# Reshaping a nanobody against CutA

The target is the divalent-cation tolerance protein CutA from Myxococcia: MSHRVVLCTCPPDVAEGIARQVVEGRIAACVNIVPAVQSVYRWEGKMCADAESLLIIKTTSSRVSELTERLLEIHPYDVPEVIALPIESDVGNARYLQWLTAESEG

The starting nanobody, numbered sequentially rather than by an antibody scheme: QVQLVESGGGLVQAGGSLRLSCAASGSISSSFTMGWYRQAPGKQREVVATSTGKGFTNYADSVKGRFTISRDNDKNTVDLQMNNLKPEDTADYYCRAWRYVFKSLEYDYWGQGTQVTVSS

Predicted complex (target, then binder):
């Protein structure tokens, strides 16, 4: 079973709601909320800077597509940041990873 | 241009109920989120409840189980049913409608507010 970290940024006032939705739905086992990050980017030829929250979402590889669809459904942005990173296999705390799998099985 | 008009505020005794209503006087698409915020005297404005055009709702912890937001996209309204009111719910209540384009808050409309006073 492969595990993933999914990163998603959002306005701060919706971060907890999004986090609770995906954990309650058992699409993810855990969400860490970093309450304040500064996002710097270019959009339509302009340099932009925003204060956002960062969601660090832990789930299994099999749930990433459903998680992405749910985030697109509930997220206030029209093009939200939802990107997945692999969690290295066979290292780390095996009991934590086993728990992560069990809590992501809907 | 969109204008938001709140109604339904007033004086109510603790334990009572009120229903706030917000009507938009312009086109509000389902891509807008609508919601209610409140500001008590001397405090910062805080989110109370929000509803996306697809029906996803969020509530502040302090109002969960007591308040219910409902939205009618055909009538361009968002209502807040407030039950089991407490004196700490006393505030000016504001309707908001907003929409992001990419990450930018391009459309952000606020009503003028309606006063809710909860007496003990």
């Amino acid at each position: 079973m492969s595990h993933r970290v999914v990163l998603c940024t959002c306005p701060p006032d919706v971060a907890e709601g999004i986090a609770r939705q995906v954990v309650e739905g058992r699409i993810a086992a855990c969400v860490n909320i970093v309450p304040a990050v500064q996002s710097v980017y270019r959009w339509e030829g302009k340099m932009c800077a925003d204060a956002e929250s960062l969601l660090i979402i832990k789930t299994t590889s099999s749930r990433v597509s459903e998680l992405t669809e749910r985030l697109l459904e509930i997220h206030p942005y029209d093009v939200p940041e939802v990107i997945a990173l692999p969690i290295e296999s066979d290292v780390g705390n095996a009991r934590y990873l086993q728990w992560l799998t069990a809590e992501s099985e809907g | 241009q969109v204008q938001l008009v709140e109604s339904g505020g007033g004086l109510v005794q603790a334990g009572g109920s009120l229903r706030l209503s917000c009507a938009a006087s312009g086109s509000i698409s389902s891509s807008f989120t609508m919601g209610w915020y409140r500001q008590a005297p001397g405090k910062q404005r805080e989110v109370v409840a929000t509803s996306t055009g697809k029906g996803f709702t969020n509530y502040a912890d302090s109002v969960k189980g007591r308040f219910t937001i409902s939205r009618d996209n055909d009538k361009n309204t968002v209502d807040l049913q407030m039950n089991n009111l407490k004196p700490e719910d006393t505030a000016d209540y504001y309707c908001r409608a907003w929409r992001y384009v990419f990450k930018s808050l391009e459309y952000d409309y606020w009503g003028q507010g309606t006063q809710v006073t909860v007496s003990s």

All structures and binding outcomes here come from computation, not from measurement.

## Step 1: F56D/Y100F

The nanobody began without a reliable pose, so its F56 (CDR2) and Y100 (CDR3) had no identifiable partners. Relative to that baseline, F56D/Y100F was predicted to harm binding. No pose emerged to explain why.

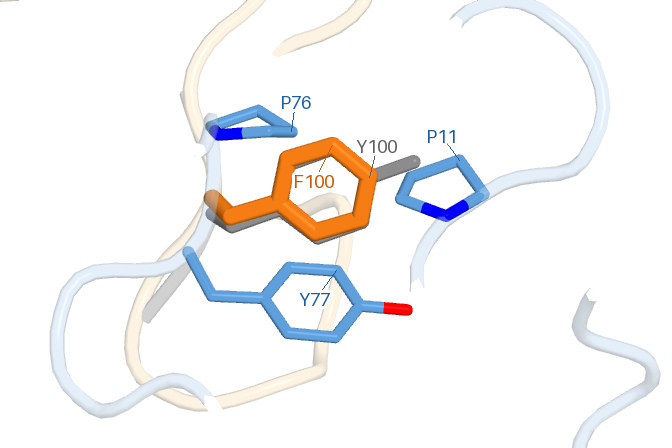
Y100F near the target's P11, P76 and Y77, with the old side chain gray, the new one orange and target residues blue. Only one of the repeated predictions is pictured each time, with dashes for its possible hydrogen bonds; the text follows the consensus of the predictions, so the two can differ.

## Step 2: Y100D

This replacement traded the same tyrosine for a small acid. Predicted affinity fell. Losing the ring or adding charge may have hurt, but the binding mode remained unresolved.

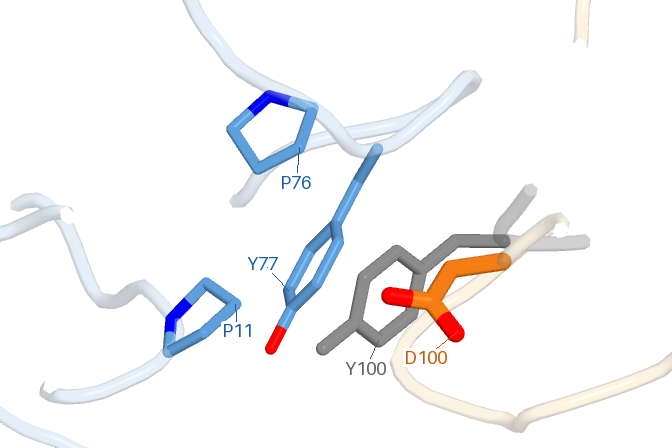
Y100D beside the target's P11, P76 and Y77.

## Step 3: F102L

The binder's F102, also in CDR3, had no assignable contacts. Against the baseline, F102L lost on predicted affinity. Though still unplaced, the variant hinted that a ring suited this position better than a smaller hydrophobe.

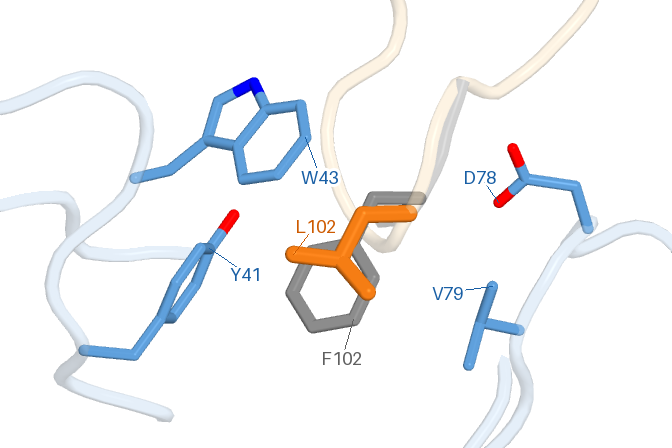
F102L with the target's Y41, W43, D78 and V79.

## Step 4: F102V/K103N

F102V/K103N removed a ring and a positive charge from CDR3, both with unknown partners. The modelled interface bound worse. It remained uncertain, and either replacement could have been responsible.

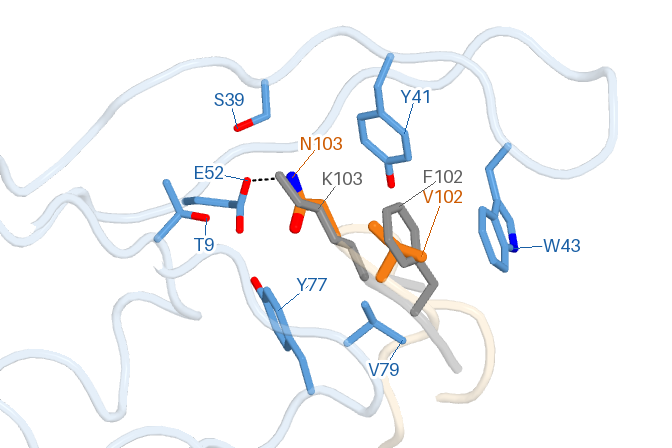
F102V/K103N near the target's Y41, W43, E52 and Y77.

## Step 5: T57P/R99L

Neither T57 in CDR2 nor R99 in CDR3 had established contacts. T57P/R99L was predicted to be about as good a binder as the baseline. It found no dependable pose and was set aside.

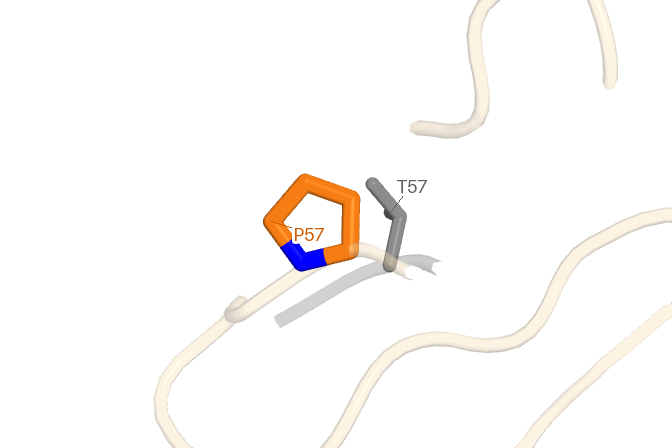
T57P, with no target residue near enough to draw.

## Step 6: K103R/E106L

This pair kept one CDR3 charge and removed another, at positions still unplaced on the target. It was predicted to be roughly neutral for binding. The pose stayed unsettled, and the starting sequence remained the baseline.

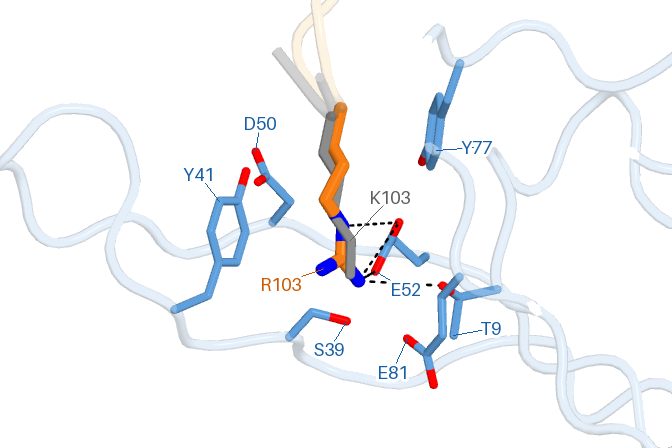
K103R among the target's T9, Y41, E52, Y77 and E81.

## Step 7: F56Y/V101R

The binder's F56 and V101, both without known partners, gained a hydroxyl and a positive charge, respectively. Predicted affinity rose, and the variant became the baseline.

A credible pose appeared. Y56 lay against the target's E73 and I74 and hydrogen-bonded to E73, while R101 formed salt bridges with the target's E44 and D78. Anchoring two loops may have settled the complex, though neither replacement was tested alone.

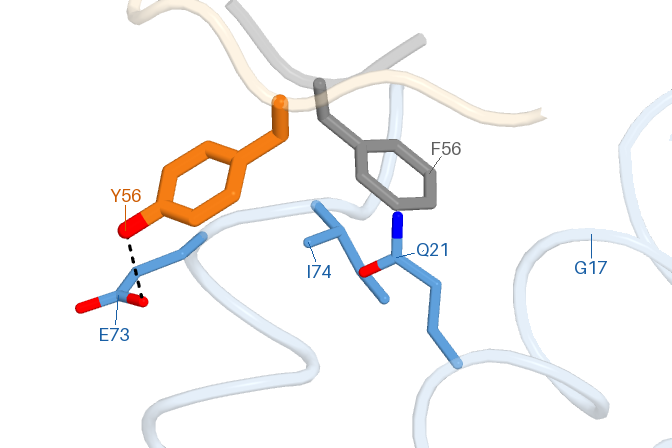
F56Y beside the target's G17, Q21, E73 and I74.

## Step 8: Y56K/Y100I

The binder's Y56 touched the target's E73 and I74, and its Y100 rested on the target's P11, P76 and Y77. Against the baseline, Y56K/Y100I lost heavily on predicted affinity. The pose dissolved, perhaps because both loops gave up a packing surface at once.

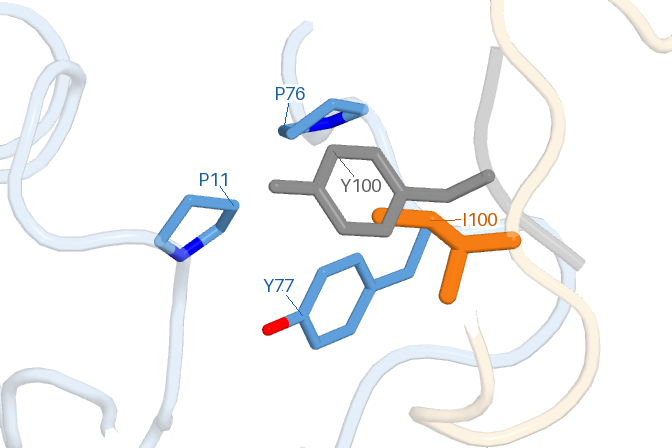
Y100I facing the target's P11, P76 and Y77.

## Step 9: Y56F/N58L

In CDR2, Y56 hydrogen-bonded to the target's E73, while N58 touched only the target's G17. With Y56F/N58L, the modelled interface bound better, and both were carried forward.

F56 gave up the hydrogen bond but kept its packing. L58 reached the target's G17, I18, Q21 and I74, plausibly filling a largely nonpolar patch between helices. Repulsions also shifted: the binder's K64 moved away from the target's R20, and its D61 left the target's E16 for E24.

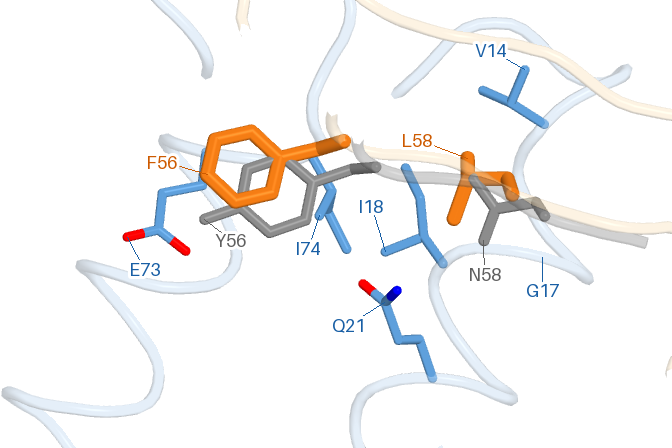
Y56F/N58L with the target's G17, I18, Q21, E73 and I74.

## Step 10: Y100N

The binder's Y100 now leaned on the target's P11 and Y77. Y100N was predicted to be about as good a binder as the baseline, and was not kept.

N100 touched only Y77, and the binder's L58 lost the target's Q21 and I74. The contacts do not explain the tie, but the ring was apparently dispensable in this background.

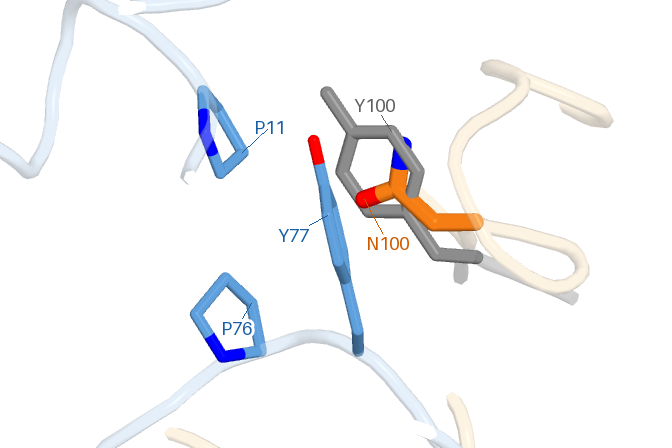
Y100N near the target's P11, P76 and Y77.

## Step 11: T57P/S104V

The backbone of the binder's T57 hydrogen-bonded to the target's Q21, and its S104 bonded to the target's Y41. T57P/S104V was predicted to benefit binding and became the baseline.

V104 nestled against the target's Y41 and W43, aromatic neighbors that suit a nonpolar side chain. P57 had no lasting contact, but the binder's T52 gained a hydrogen bond to the target's E73 backbone, and its K54 settled against that residue. Better packing, a stiffer CDR2 or both could have helped.

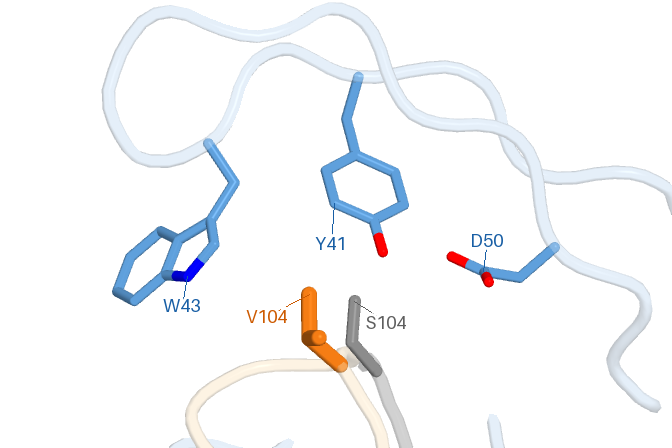
S104V beside the target's Y41, W43 and D50.

## Step 12: Y100M/F102I

The binder's Y100 covered the target's P11, P76 and Y77. Its F102 contacted the target's Y41, W43 and V79, with a backbone hydrogen bond to D78. For Y100M/F102I, predicted affinity fell sharply.

M100 lost both prolines despite gaining a backbone bond to D78. I102 lost Y41, and the binder's K103 slipped off Y77. Steps 3 and 10 make F102I the likelier culprit, although it was not isolated.

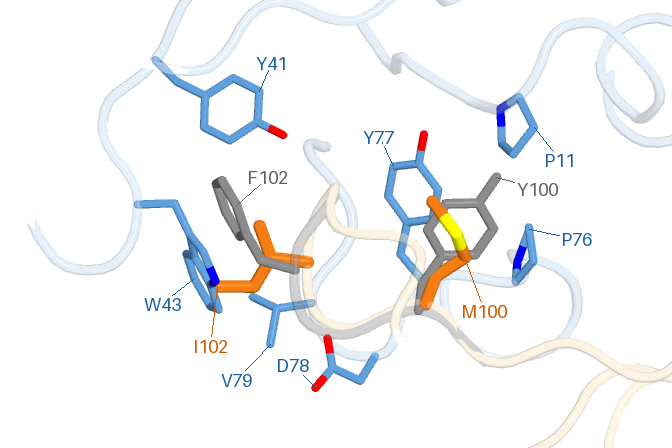
Y100M/F102I with the target's P11, Y41, W43, Y77 and V79.

## Step 13: T52I/R101L

The binder's T52 bonded to the target's E73 backbone and touched I74, while its R101 paired with the target's E44. Against the baseline, T52I/R101L lost on predicted affinity.

I52 contacted the target's I74, H75 and P76, and L101 its W43. The binder's F102 gained backbone bonds, but K54, L58 and K103 each lost a contact. The added packing apparently could not repay the lost polar interactions.

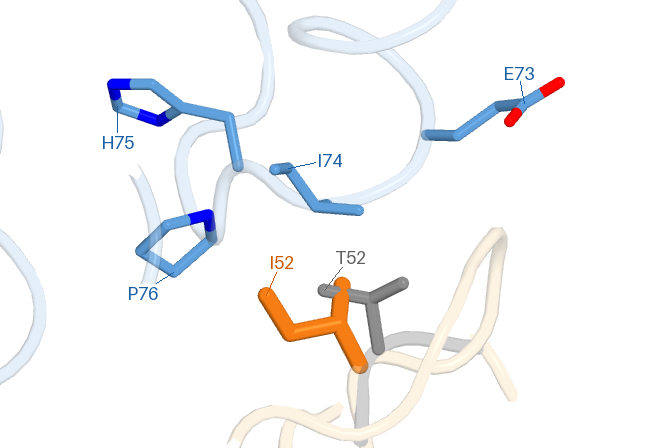
T52I against the target's E73, I74, H75 and P76.

## Step 14: R101I

Here the binder's R101, salt-bridged to the target's E44, was replaced alone. The modelled interface bound worse.

I101 only grazed the target's W43 and D78. The binder's F102 again gained backbone bonds, but its K103 lost the target's T9 and E81. A branched hydrophobe probably fitted poorly between acidic residues and shifted the loop.

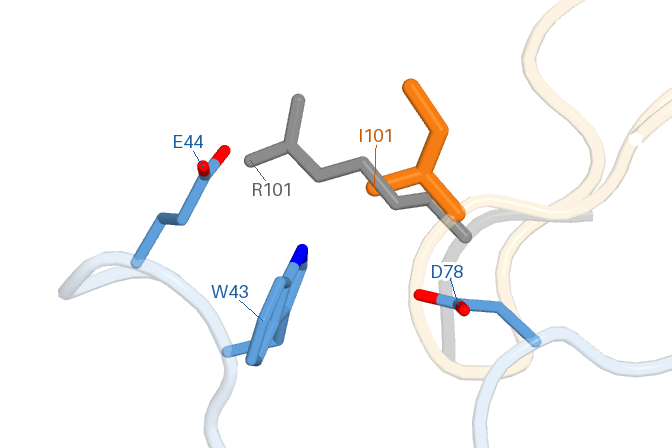
R101I near the target's W43, E44 and D78.

## Step 15: R96E/R101K

The binder's R96 and R101 formed salt bridges with the target's D13 and E44, respectively. R96E/R101K was predicted to be a far worse binder than the baseline.

K101 preserved its bridge, whereas E96 had no stable partner, and the binder's F56, L58 and K103 each shed a contact. Reversing the charge opposite D13 was the likelier cause.

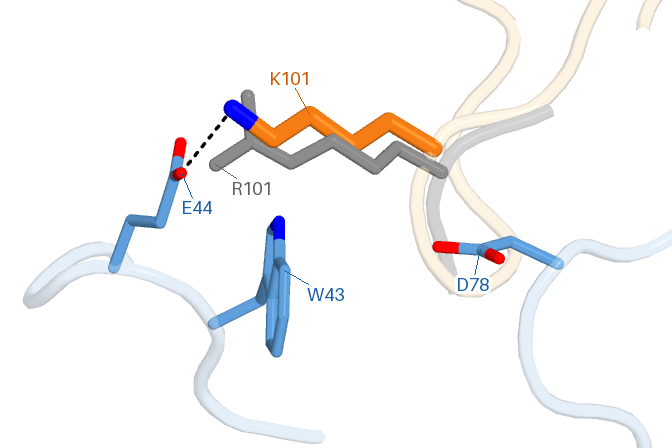
R101K beside the target's W43, E44 and D78.

## Step 16: W98F

The binder's W98, in CDR3, only brushed the target's P76. W98F was predicted to benefit binding and was carried forward.

F98 packed properly against P76. Aromatic faces pair well with proline, and the smaller ring probably fitted the space more easily.

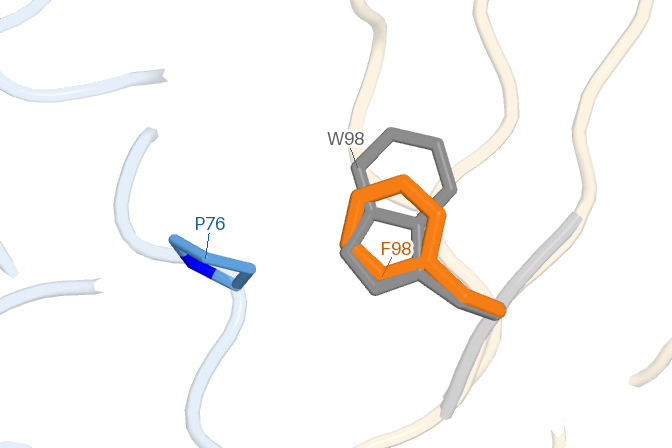
W98F next to the target's P76.

## Step 17: F56Q/R101Q

The binder's F56 rested on the target's I74, and its R101 still paired with the target's E44. For F56Q/R101Q, predicted affinity stayed about level, and the baseline stood.

Q56 skimmed the target's Q21 and I74, and Q101 lay on its W43. The binder's P57 gained a backbone bond to Q21, while its K103 lost the target's T9. Neither the ring nor the salt bridge seemed essential, though the replacements may have offset each other.

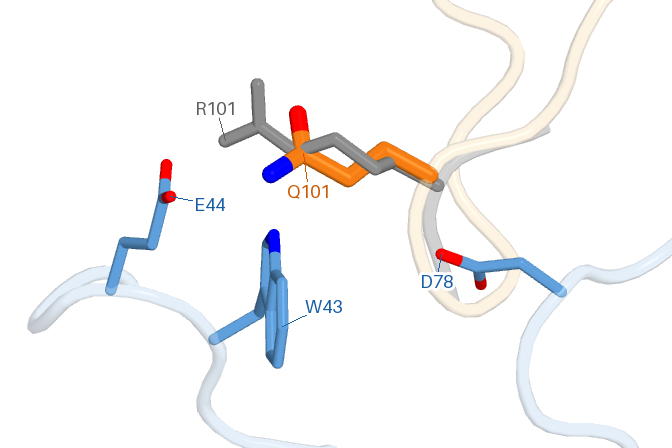
R101Q with the target's W43, E44 and D78.

## Step 18: K54Y/F56Y

In CDR2, K54 lightly touched the target's E73, and F56 sat on its I74. Against the baseline, K54Y/F56Y lost on predicted affinity.

Y54 made similarly slight contact. Y56 spread across the target's R70, E73 and I74, but the binder's V104 lost the target's Y41. Removing a positive charge near E73 may have outweighed the extra packing.

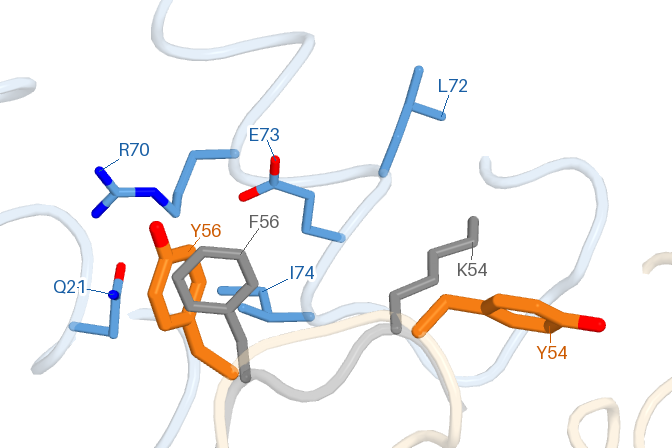
K54Y/F56Y near the target's Q21, R70, E73 and I74.

## Step 19: M34L/F56Y

The binder's M34, in CDR1, had no persistent target contact, and its F56 sat on the target's I74. With M34L/F56Y, the modelled interface bound better, and both were kept.

Y56 now lay against the target's Q21, which hydrogen-bonded to the backbones of both Y56 and P57. The binder's L58 also reached the target's V14. L34 stayed out of contact, so any contribution was probably indirect. Since F56Y also appeared in step 18, its value may depend on its neighbors.

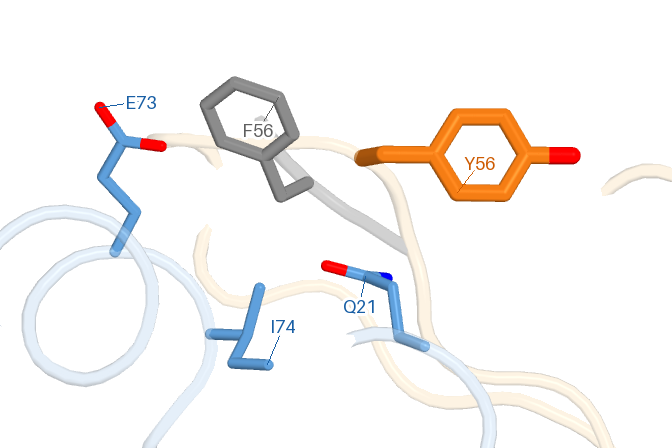
F56Y beside the target's Q21, E73 and I74.

## What CutA wants from a binder

The best design came from step 19 and carried M34L/F56Y/T57P/N58L/W98F/V101R/S104V: QVQLVESGGGLVQAGGSLRLSCAASGSISSSFTLGWYRQAPGKQREVVATSTGKGYPLYADSVKGRFTISRDNDKNTVDLQMNNLKPEDTADYYCRAFRYRFKVLEYDYWGQGTQVTVSS

It had a confidently modelled interface and was predicted to bind far better than the start.

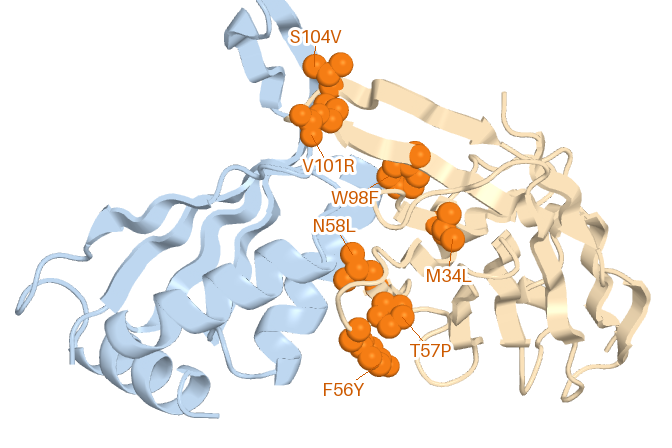
The final complex, with the target pale blue, the binder pale orange and side chains differing from the start as orange spheres.

The predictions favor nonpolar packing from two loops. In CDR3, that means phenylalanine at 102 against the target's Y41, W43 and V79, valine at 104 on W43, and phenylalanine rather than tryptophan at 98 on P76. The binder's Y100 covers the target's P11, P76 and Y77, although asparagine was tolerated. In CDR2, they favor leucine at 58 against the target's V14, G17, I18, Q21 and I74. Position 56 is more permissive, and threonine at 52 supplies a hydrogen bond to the target's E73 backbone.

Around this core, the predictions favor complementary charges: the binder's R96 opposite the target's D13, K103 opposite E52 and E81, D61 opposite R20, and K64 opposite E24. Position 101 appears to prefer a long polar side chain, although its salt bridge was absent from the final model.

The predictions argue against aliphatic residues at binder positions 101 and 102 and an acid at 100. Less certainly, since these changes came paired with others, they also disfavor an acid at 96, a charge at 56, and giving up T52 or K54.